Designing a minibinder against Cas2 from Treponema sp.

The target is Cas2 from Treponema sp., a CRISPR-associated protein. The site is mainly a face of beta strands and adjoining loops, where aromatic and aliphatic side chains lie among charged ones. The binder, 73 residues long, meets it with its second and third helices and a C-terminal loop.

Target sequence: MFVSIVLEPGSIDSARNIFNLLGHTGFKQIQKSCWENSSLSDADLTSLKKEMDRYTDYYDNIRIYQFPLEGKFVITELKEKKWRRLVLNSAQPKTGTSAGARRPVASKPAARPAAAPRQRPQR

Starting binder sequence: DEEEEIERMARELLRILRRYADDEFFFVMKRFLLRVLKMRNPRVIKEFLEQMKGVVDEVLENDNFWDLLEEEQ

Predicted structure:
């Protein structure tokens, strides 16, 4: 699966430890705060999260974006030493088609809006 | 044709992201889009673009998206 990790380390020591961990895991640094791996397994990601938890403290912020080929998009966040996660249903049916409804997760609030307005933020 | 359709889908996705997404989400999604566009099978590319569009729509249609993240364990 393709994984992007965005980091806000809270210290020089945290940054060093996390950067070394990501490099040894096969991630490539795309910019100062963003690392990518295009062939990470689910098992390797699970192990990586455990190691990250070990090397981080309250002031470290991490976001993990997962794009599996046949799975779902997952966003995971470490903030204030709490891991939070959201699984997104990327296989929403389009209007009027029967395709793409193979695994409907009807409990998600993002049910099929016909023409959801993309309202820009009000200021 | 299929290449033109892929280009249209990618441009529309980037337009939506540039207009409505925050900088981090735009950067991450653009990186993934560029990866998908380098794939060799146009059918697979289109399937990924459709998945990306569904994800982007879900994130951007919810003003409180980041509050939806649920604590693990």
């Amino acid at each position: 699966m393709f994984v992007s990790i965005v980091l806000e380390p809270g210290s020089i020591d945290s940054a060093r430890n996390i950067f070394n961990l990501l490099g040894h895991t096969g991630f490539k640094q795309i910019q100062k705060s963003c690392w990518e791996n295009s062939s990470l397994s689910d098992a390797d990601l699970t192990s990586l999260k455990k190691e990250m938890d070990r090397y981080t403290d309250y002031y470290d912020n991490i976001r993990i974006y997962q794009f599996p080929l046949e799975g779902k998009f997952v966003i995971t966040e470490l903030k204030e030493k709490k891991w939070r996660r959201l699984v997104l249903n990327s296989a929403q049916p389009k209007t009027g088609t029967s395709a793409g409804a193979r695994r409907p997760v009807a409990s998600k609030p993002a049910a099929r809006p016909a023409a959801a307005p993309r309202q820009r933020p009000q200021r | 044709d299929e290449e033109e359709e892929i280009e249209r889908m990618a441009r529309e996705l980037l337009r939506i992201l540039r207009r409505y997404a925050d900088d981090e989400f735009f950067f991450v999604m653009k990186r993934f889009l560029l990866r998908v566009l380098k794939m060799r099978n146009p059918r697979v590319i289109k399937e990924f673009l459709e998945q990306m569009k569904g994800v982007v729509d879900e994130v951007l249609e919810n003003d409180n998206f980041w509050d939806l993240l649920e604590e693990e364990q």

All structures and outcomes here come from computation, and none has been measured. Each design is compared with the parent sequence, meaning the best binder so far, and every edit is made in the binder.

Design 1. The edits are F32N and E70N. The binder's Phe32 rests against the target's Phe2 and Phe67, and its Glu70 forms a backbone hydrogen bond with the target's Arg85. With these edits in the sequence, predicted affinity is far lower, and both are dropped. No reliable bound arrangement emerges. A small polar residue probably suits the aromatic patch poorly, whereas a backbone bond need not depend on the side chain, but the edits are not separated.

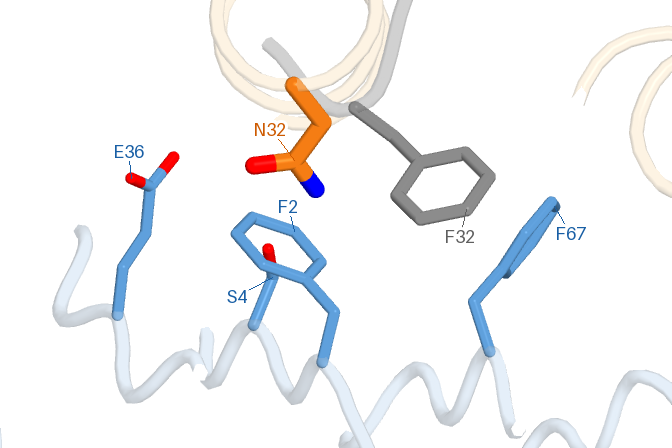
F32N laid onto the parent's pose near the target's Phe2, Ser4, Glu36 and Phe67, with the old side chain gray, the new one orange and target residues blue. Dashes in these pictures mark polar contacts in a single prediction; the text goes by what most predictions agree on, which may be fewer bonds.

Design 2. E24G comes with F32W. The binder's Glu24 touches the target's Val6, forms a salt bridge with Arg63 and hydrogen-bonds to Tyr65, while its Phe32 lies on the aromatic patch. The variant's modelled grip is looser than before, so the parent sequence stays. Trp32 reaches further, adding the target's Tyr65, Gln66 and Phe73 and a hydrogen bond to Ser4, but Gly24 loses its polar bonds and the binder moves. Either those lost bonds or the larger ring could be responsible.

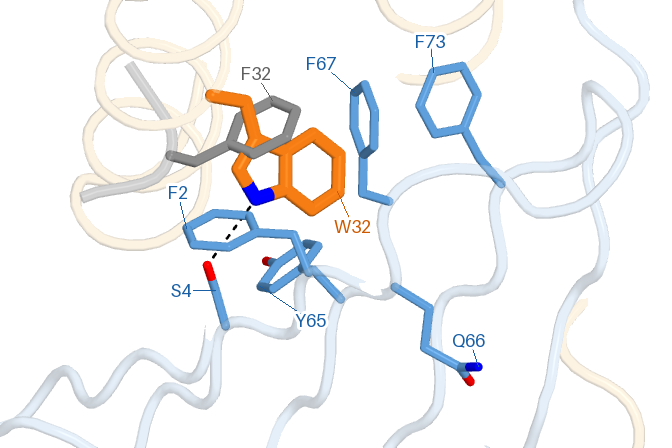
F32W with the target's Phe2, Ser4, Tyr65, Gln66, Phe67 and Phe73.

Design 3. V28A shortens a helix 2 side chain that sits against the target's Ser4 and Tyr65. The predicted interaction loses much of its strength, and the edit is discarded. Ala28 touches the target's Tyr65 and Phe67 as the binder resettles, and the binder's Glu24 loses its hydrogen bond to Tyr65. Valine's branched bulk probably fills this spot and holds the helix where its neighbors can bond.

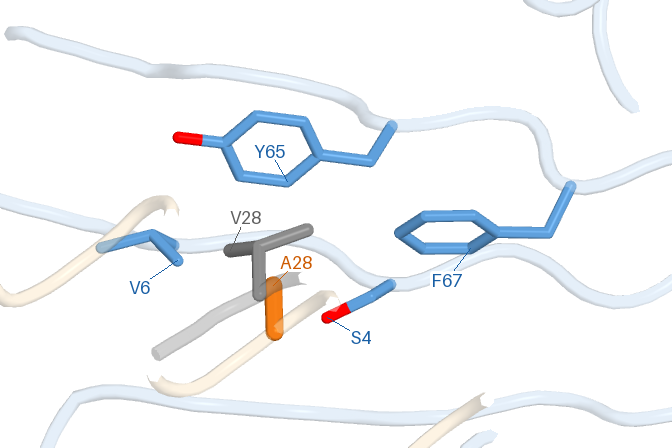
V28A with the target's Ser4, Val6, Tyr65 and Phe67.

Design 4. F32M is paired with E72I. The binder's Phe32 contacts the target's Phe2 and Phe67. Its Glu72 forms salt bridges with the target's Lys49 and Arg85, lies along Trp83 and Arg85, and bonds backbone to backbone with Trp83. The expected consequence is roughly preserved binding, and neither edit is kept. Met32 covers the same rings, and Ile72 retains everything but the salt bridges. This suggests that a sizeable nonpolar chain can serve at position 32 and that the charge at 72 is dispensable.

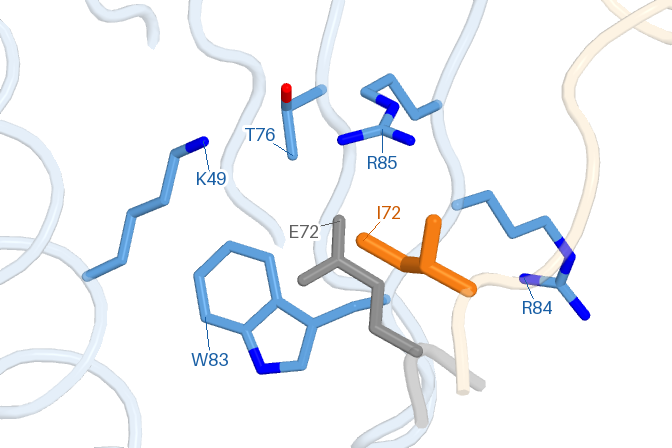
E72I with the target's Lys49, Trp83, Arg84 and Arg85.

Design 5. F27S replaces a helix 2 ring that leans on the target's Ile30, Gln31 and Cys34. With serine there, computed affinity is about unchanged, and the parent sequence stands. Ser27 makes no lasting contact, while the binder shifts and its Asp22 gains a salt bridge with the target's Arg63. Either the ring contributes little or the new bridge offsets its loss.

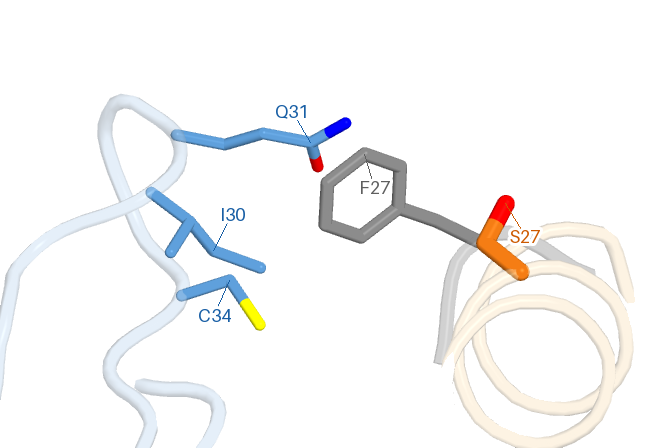
F27S with the target's Ile30, Gln31 and Cys34.

Design 6. The edits are F32Y and F48E. The binder's Phe32 sits against the target's Phe2 and Phe67, and its Phe48, in helix 3, against the target's Leu69. The predicted grip is far tighter than before, and this becomes the parent sequence. Tyr32 keeps the aromatic contacts. Glu48 touches the target's Pro68 and Leu69 and hydrogen-bonds to the backbone of the target's Leu69 and Glu70, while the binder's Gln51 and Met52 also close on that leucine. A carboxylate can accept bonds from exposed loop amides as phenylalanine cannot, which may explain the gain, though neither edit is tested alone.

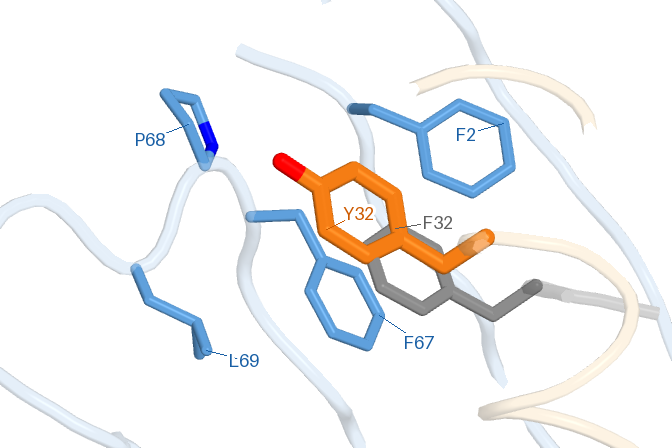
F32Y with the target's Phe2, Phe67, Pro68 and Leu69.

Design 7. Q51N comes with W66E. The binder's Gln51 touches the target's Leu69 and Ser90, and its Trp66, in the C-terminal loop, covers the target's Arg63 and Ile75. The modelled interaction loses a great deal of strength, so both edits are dropped. Asn51 no longer reaches the target's Leu69, and Glu66 forms a salt bridge with Arg63 but leaves Ile75. The binder's Glu48 also loses its bond to the target's Leu69 backbone. Lost nonpolar contact at either edited position could explain the fall.

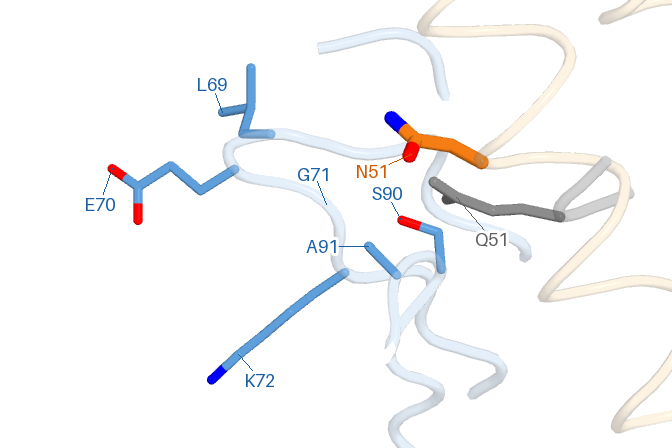
Q51N with the target's Leu69, Glu70, Gly71 and Ser90.

Design 8. W66D is combined with E72L. The binder's Trp66 lies over the target's Arg63 and Ile75, and its Glu72 pairs with the target's Lys49 and Arg85 beside Trp83. The predicted result is greatly weakened binding, and the parent sequence stays. Asp66 offers only a salt bridge to the target's Arg63, Leu72 keeps the backbone bond but has no salt bridges, and the binder's Glu48 loses its loop bonds. Since isoleucine at 72 is tolerated in design 4, the missing tryptophan is the likelier cause.

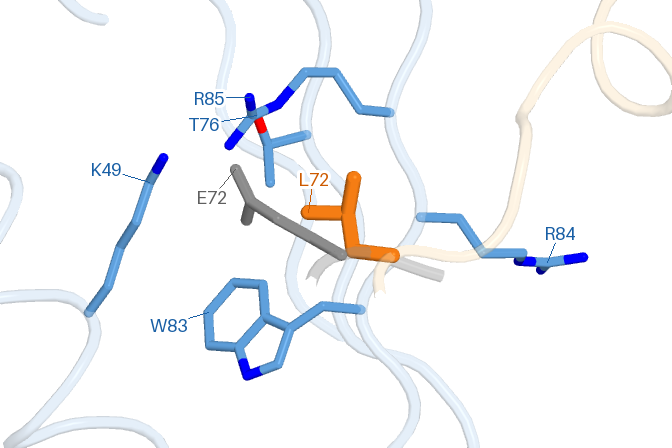
E72L with the target's Lys49, Trp83, Arg84 and Arg85.

Design 9. V55I lengthens a helix 3 residue that contacts the target's Phe73 and Leu88. Once it is in the sequence, expected affinity is about the same, and the edit is not kept. Ile55 stays on the target's Phe73 and exchanges Leu88 for Leu69. One nonpolar contact seems to replace another with no net benefit.

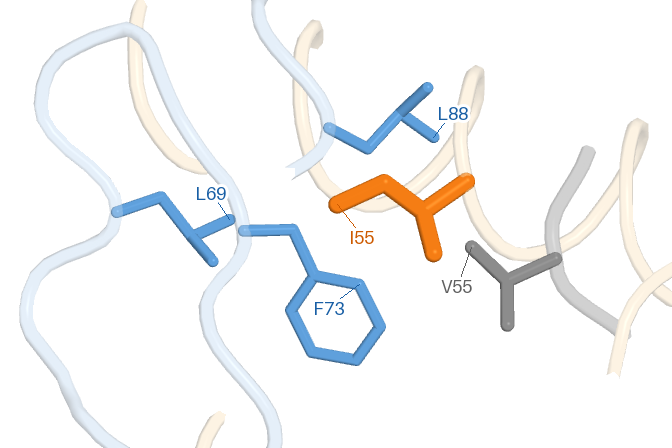
V55I with the target's Leu69, Phe73 and Leu88.

Design 10. The edits are E24V and E48S. The binder's Glu24 touches the target's Val6 and bonds to Arg63 and Tyr65, though it lies near the like-charged Glu8. Its Glu48 holds the backbone of the target's Leu69 and Glu70. The variant's computed grip is far looser than before, and both edits are discarded. Val24 retains only Val6, Ser48 makes no stable contact, and the binder's Gln51 and Met52 leave the target's Leu69. Two polar anchors disappear together, so their shares in the loss are unknown.

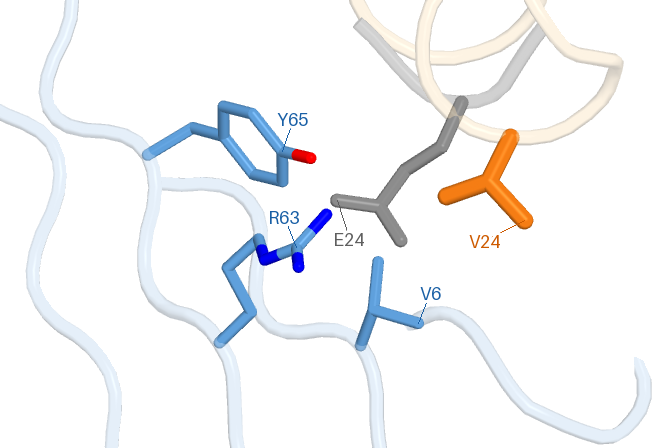
E24V with the target's Val6, Arg63 and Tyr65.

Design 11. W66E is tried alone, replacing the ring that covers the target's Arg63 and Ile75. The predicted interaction is far weaker than the parent's, and the edit is dropped. Glu66 forms a salt bridge with the target's Arg63 but misses Ile75, and the binder's Phe65 moves from the target's Leu88 to Ile75. This edit is enough for a loss like that of design 7. As with aspartate, an exposed charge pair apparently cannot replace the broad surface of an indole ring.

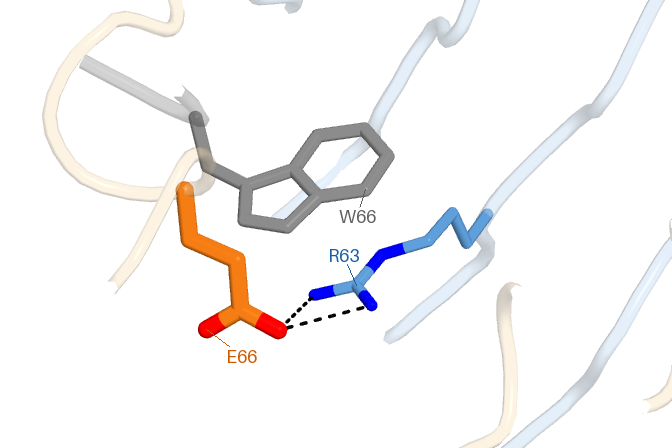
W66E beside the target's Arg63, with the old binder laid onto the new pose.

Design 12. E50Q in helix 3 comes with D63E in the binder's C-terminal loop, and neither original residue holds a contact with the target. The modelled consequence is essentially preserved binding, so the parent sequence stands. Gln50 only grazes the target's Ser98, and Glu63 remains free. Mild substitutions outside the main interface probably have little to act on.

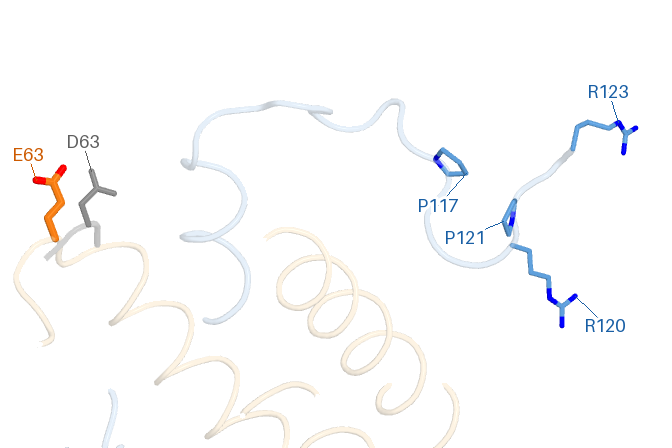
D63E with the target's Pro117, Arg120, Pro121 and Arg123.

Design 13. G54V adds a side chain at a helix 3 position with no lasting target contact. With this edit in the sequence, predicted affinity is higher, and the design becomes the parent sequence. Val54 makes no lasting contact either, although the binder adjusts and its Gln51 gains the target's Glu70. The contacts do not clearly explain the gain. Replacing a flexible glycine may steady the helix that carries the binder's Glu48, Gln51 and Val55.

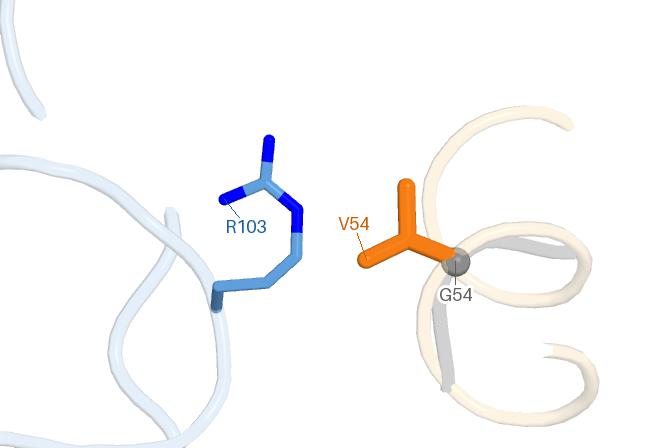
G54V near the target's Arg103, with the old binder laid onto the new pose.

Design 14. E24Q is paired with D63E. The binder's Glu24 touches the target's Val6 and bonds to Arg63 and Tyr65, while its Asp63 only brushes the target's Gln119. The expected grip is neither clearly tighter nor looser, and neither edit is kept. Gln24 hydrogen-bonds to the target's Arg63 and Tyr65, and Glu63 stays clear of the target. Taken with the glycine and valine variants, this suggests that position 24 needs polar reach more than charge.

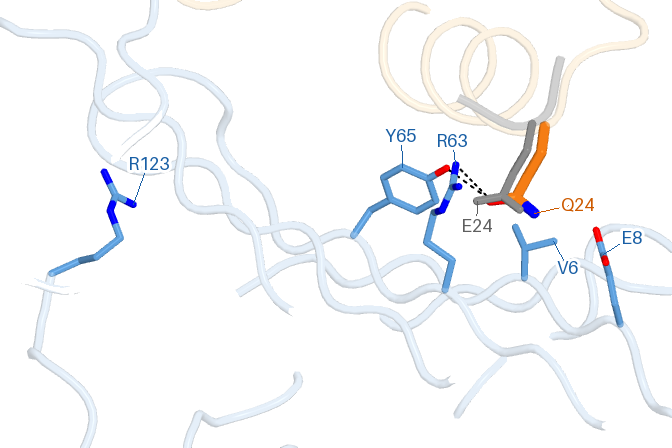
E24Q with the target's Val6, Glu8, Arg63 and Tyr65.

Design 15. The edits are F65Q and L69Y, both in the C-terminal loop. The binder's Phe65 rests on the target's Leu86 and Leu88, and its Leu69 sits among the target's Ile75, Glu77, Arg84, Arg85 and Leu86. The computed interaction loses strength, so the parent sequence stays. Tyr69 keeps the same neighbors, but Gln65 gives up the target's Leu88, as does the binder's Val55. A polar amide probably covers these leucines poorly, though the bulkier tyrosine may also contribute.

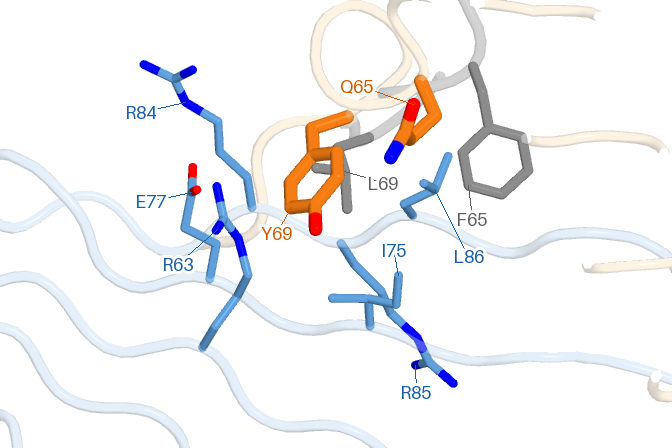
L69Y and F65Q with the target's Ile75, Glu77, Arg84, Arg85 and Leu86, the old binder laid onto the new pose.

Design 16. V59A comes with E70D. The binder's Val59, in helix 3, has no regular target partner, and its Glu70 bonds through the backbone to the target's Arg85. Binding is predicted to be about preserved, and neither edit goes forward. Ala59 stays out of contact and Asp70 keeps the bond, as befits a main-chain interaction. This points toward position 32 as the problem in design 1, although asparagine at 70 remains untested alone.

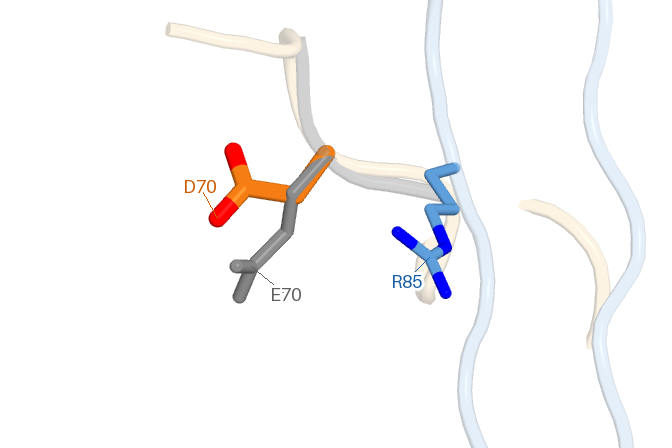
E70D with the target's Arg85.

Design 17. L60N puts a polar side chain at a helix 3 position that does not engage the target. Modelled affinity is about unchanged, and the parent sequence stands. Asn60 just skims Ala111 and Arg112 in the target's C-terminal tail, contacts probably too slight to matter.

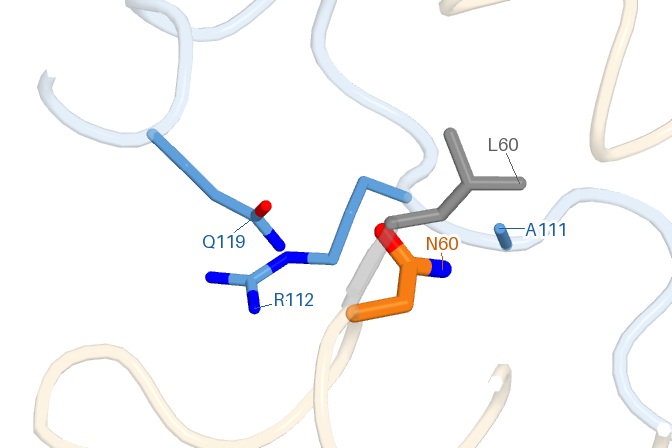
L60N with the target's Ala111, Arg112 and Gln119.

Design 18. L68Q changes a binder loop residue that lies against the target's Leu86 and Lys108. The predicted grip is far looser than before, and the edit is discarded. Gln68 holds no contact, and the binder shifts so that its Met29 and Tyr32 leave the target's Leu69. Leucine's nonpolar surface probably helps fasten the loop to the target's strand, which a polar chain of similar size fails to do.

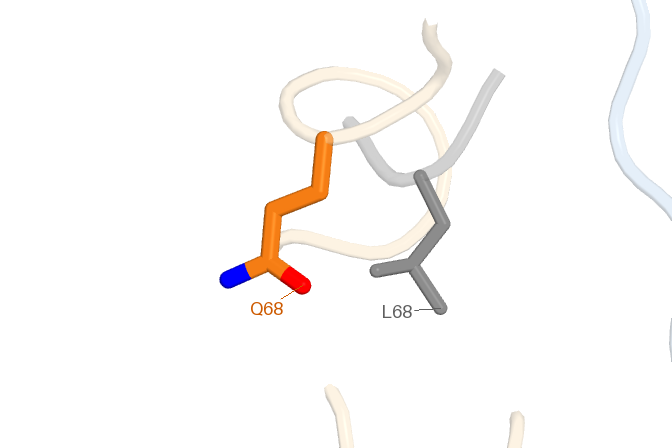
L68Q, with the old binder laid onto the new pose and no target residue near enough to draw.

Design 19. R31K is combined with D67W. The binder's Arg31 touches the target's Ile30 and forms a salt bridge with Glu36, while its Asp67, in the loop, has no fixed partner. The expected interaction loses much of its strength, and both edits are dropped. Lys31 keeps Ile30 but loses the bridge, and Trp67 touches the target's Ala116. The binder's Met29 and Tyr32 again leave the target's Leu69. The shorter basic chain or the bulky ring in the loop could be responsible.

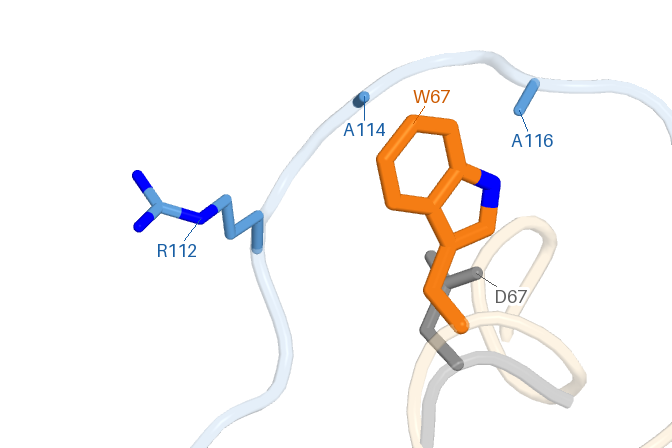
D67W with the target's Arg112, Ala114 and Ala116.

The best design overall is design 13, which carries F32Y, F48E and G54V. It is predicted to bind far better than the starting binder, with a confidently modelled interface.

Final binder sequence: DEEEEIERMARELLRILRRYADDEFFFVMKRYLLRVLKMRNPRVIKEELEQMKVVVDEVLENDNFWDLLEEEQ

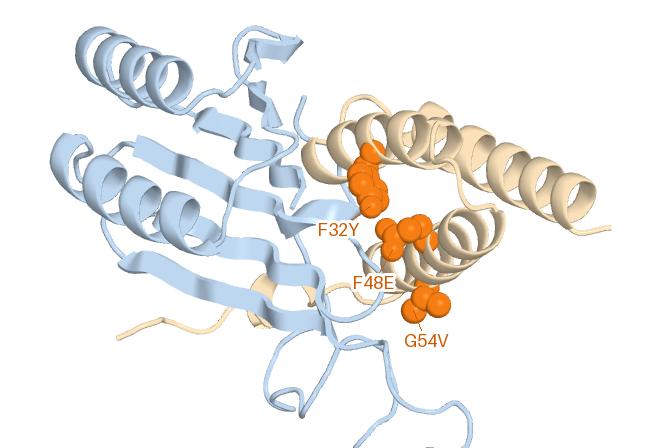
The whole final complex, with the target pale blue, the binder pale orange and the side chains that differ from the start as orange spheres.

The predictions favor a binder that covers the nonpolar parts of this strand face. The clearest evidence comes from single edits: the binder's Val28 against the target's Tyr65 and Phe67, its Trp66 over Arg63 and Ile75, and its Leu68 against Leu86. Paired edits also support tyrosine or another sizeable hydrophobic residue at binder position 32, facing the target's Phe2 and Phe67, and keeping Phe65 on the target's Leu86 and Leu88. Valine or isoleucine serves at position 55.

Around that core, the predictions favor glutamate or glutamine at binder position 24 to reach the target's Arg63 and Tyr65, and glutamate at 48 to bond with the backbone of the target's Leu69 and Glu70. The binder's Arg31 is worth retaining opposite the target's Glu36. These three preferences also rest on paired edits. Valine is favored over glycine at 54, perhaps for the helix's sake. Positions 70 and 72 appear to work mainly through backbone bonds to the target's Arg85 and Trp83, and positions 27, 50, 59, 60 and 63 tolerate the changes tried.

The changes to avoid, on these predictions, are shrinking the binder's Val28, making its Leu68 polar, and trading its Trp66 for an acid, even though that trade creates a salt bridge.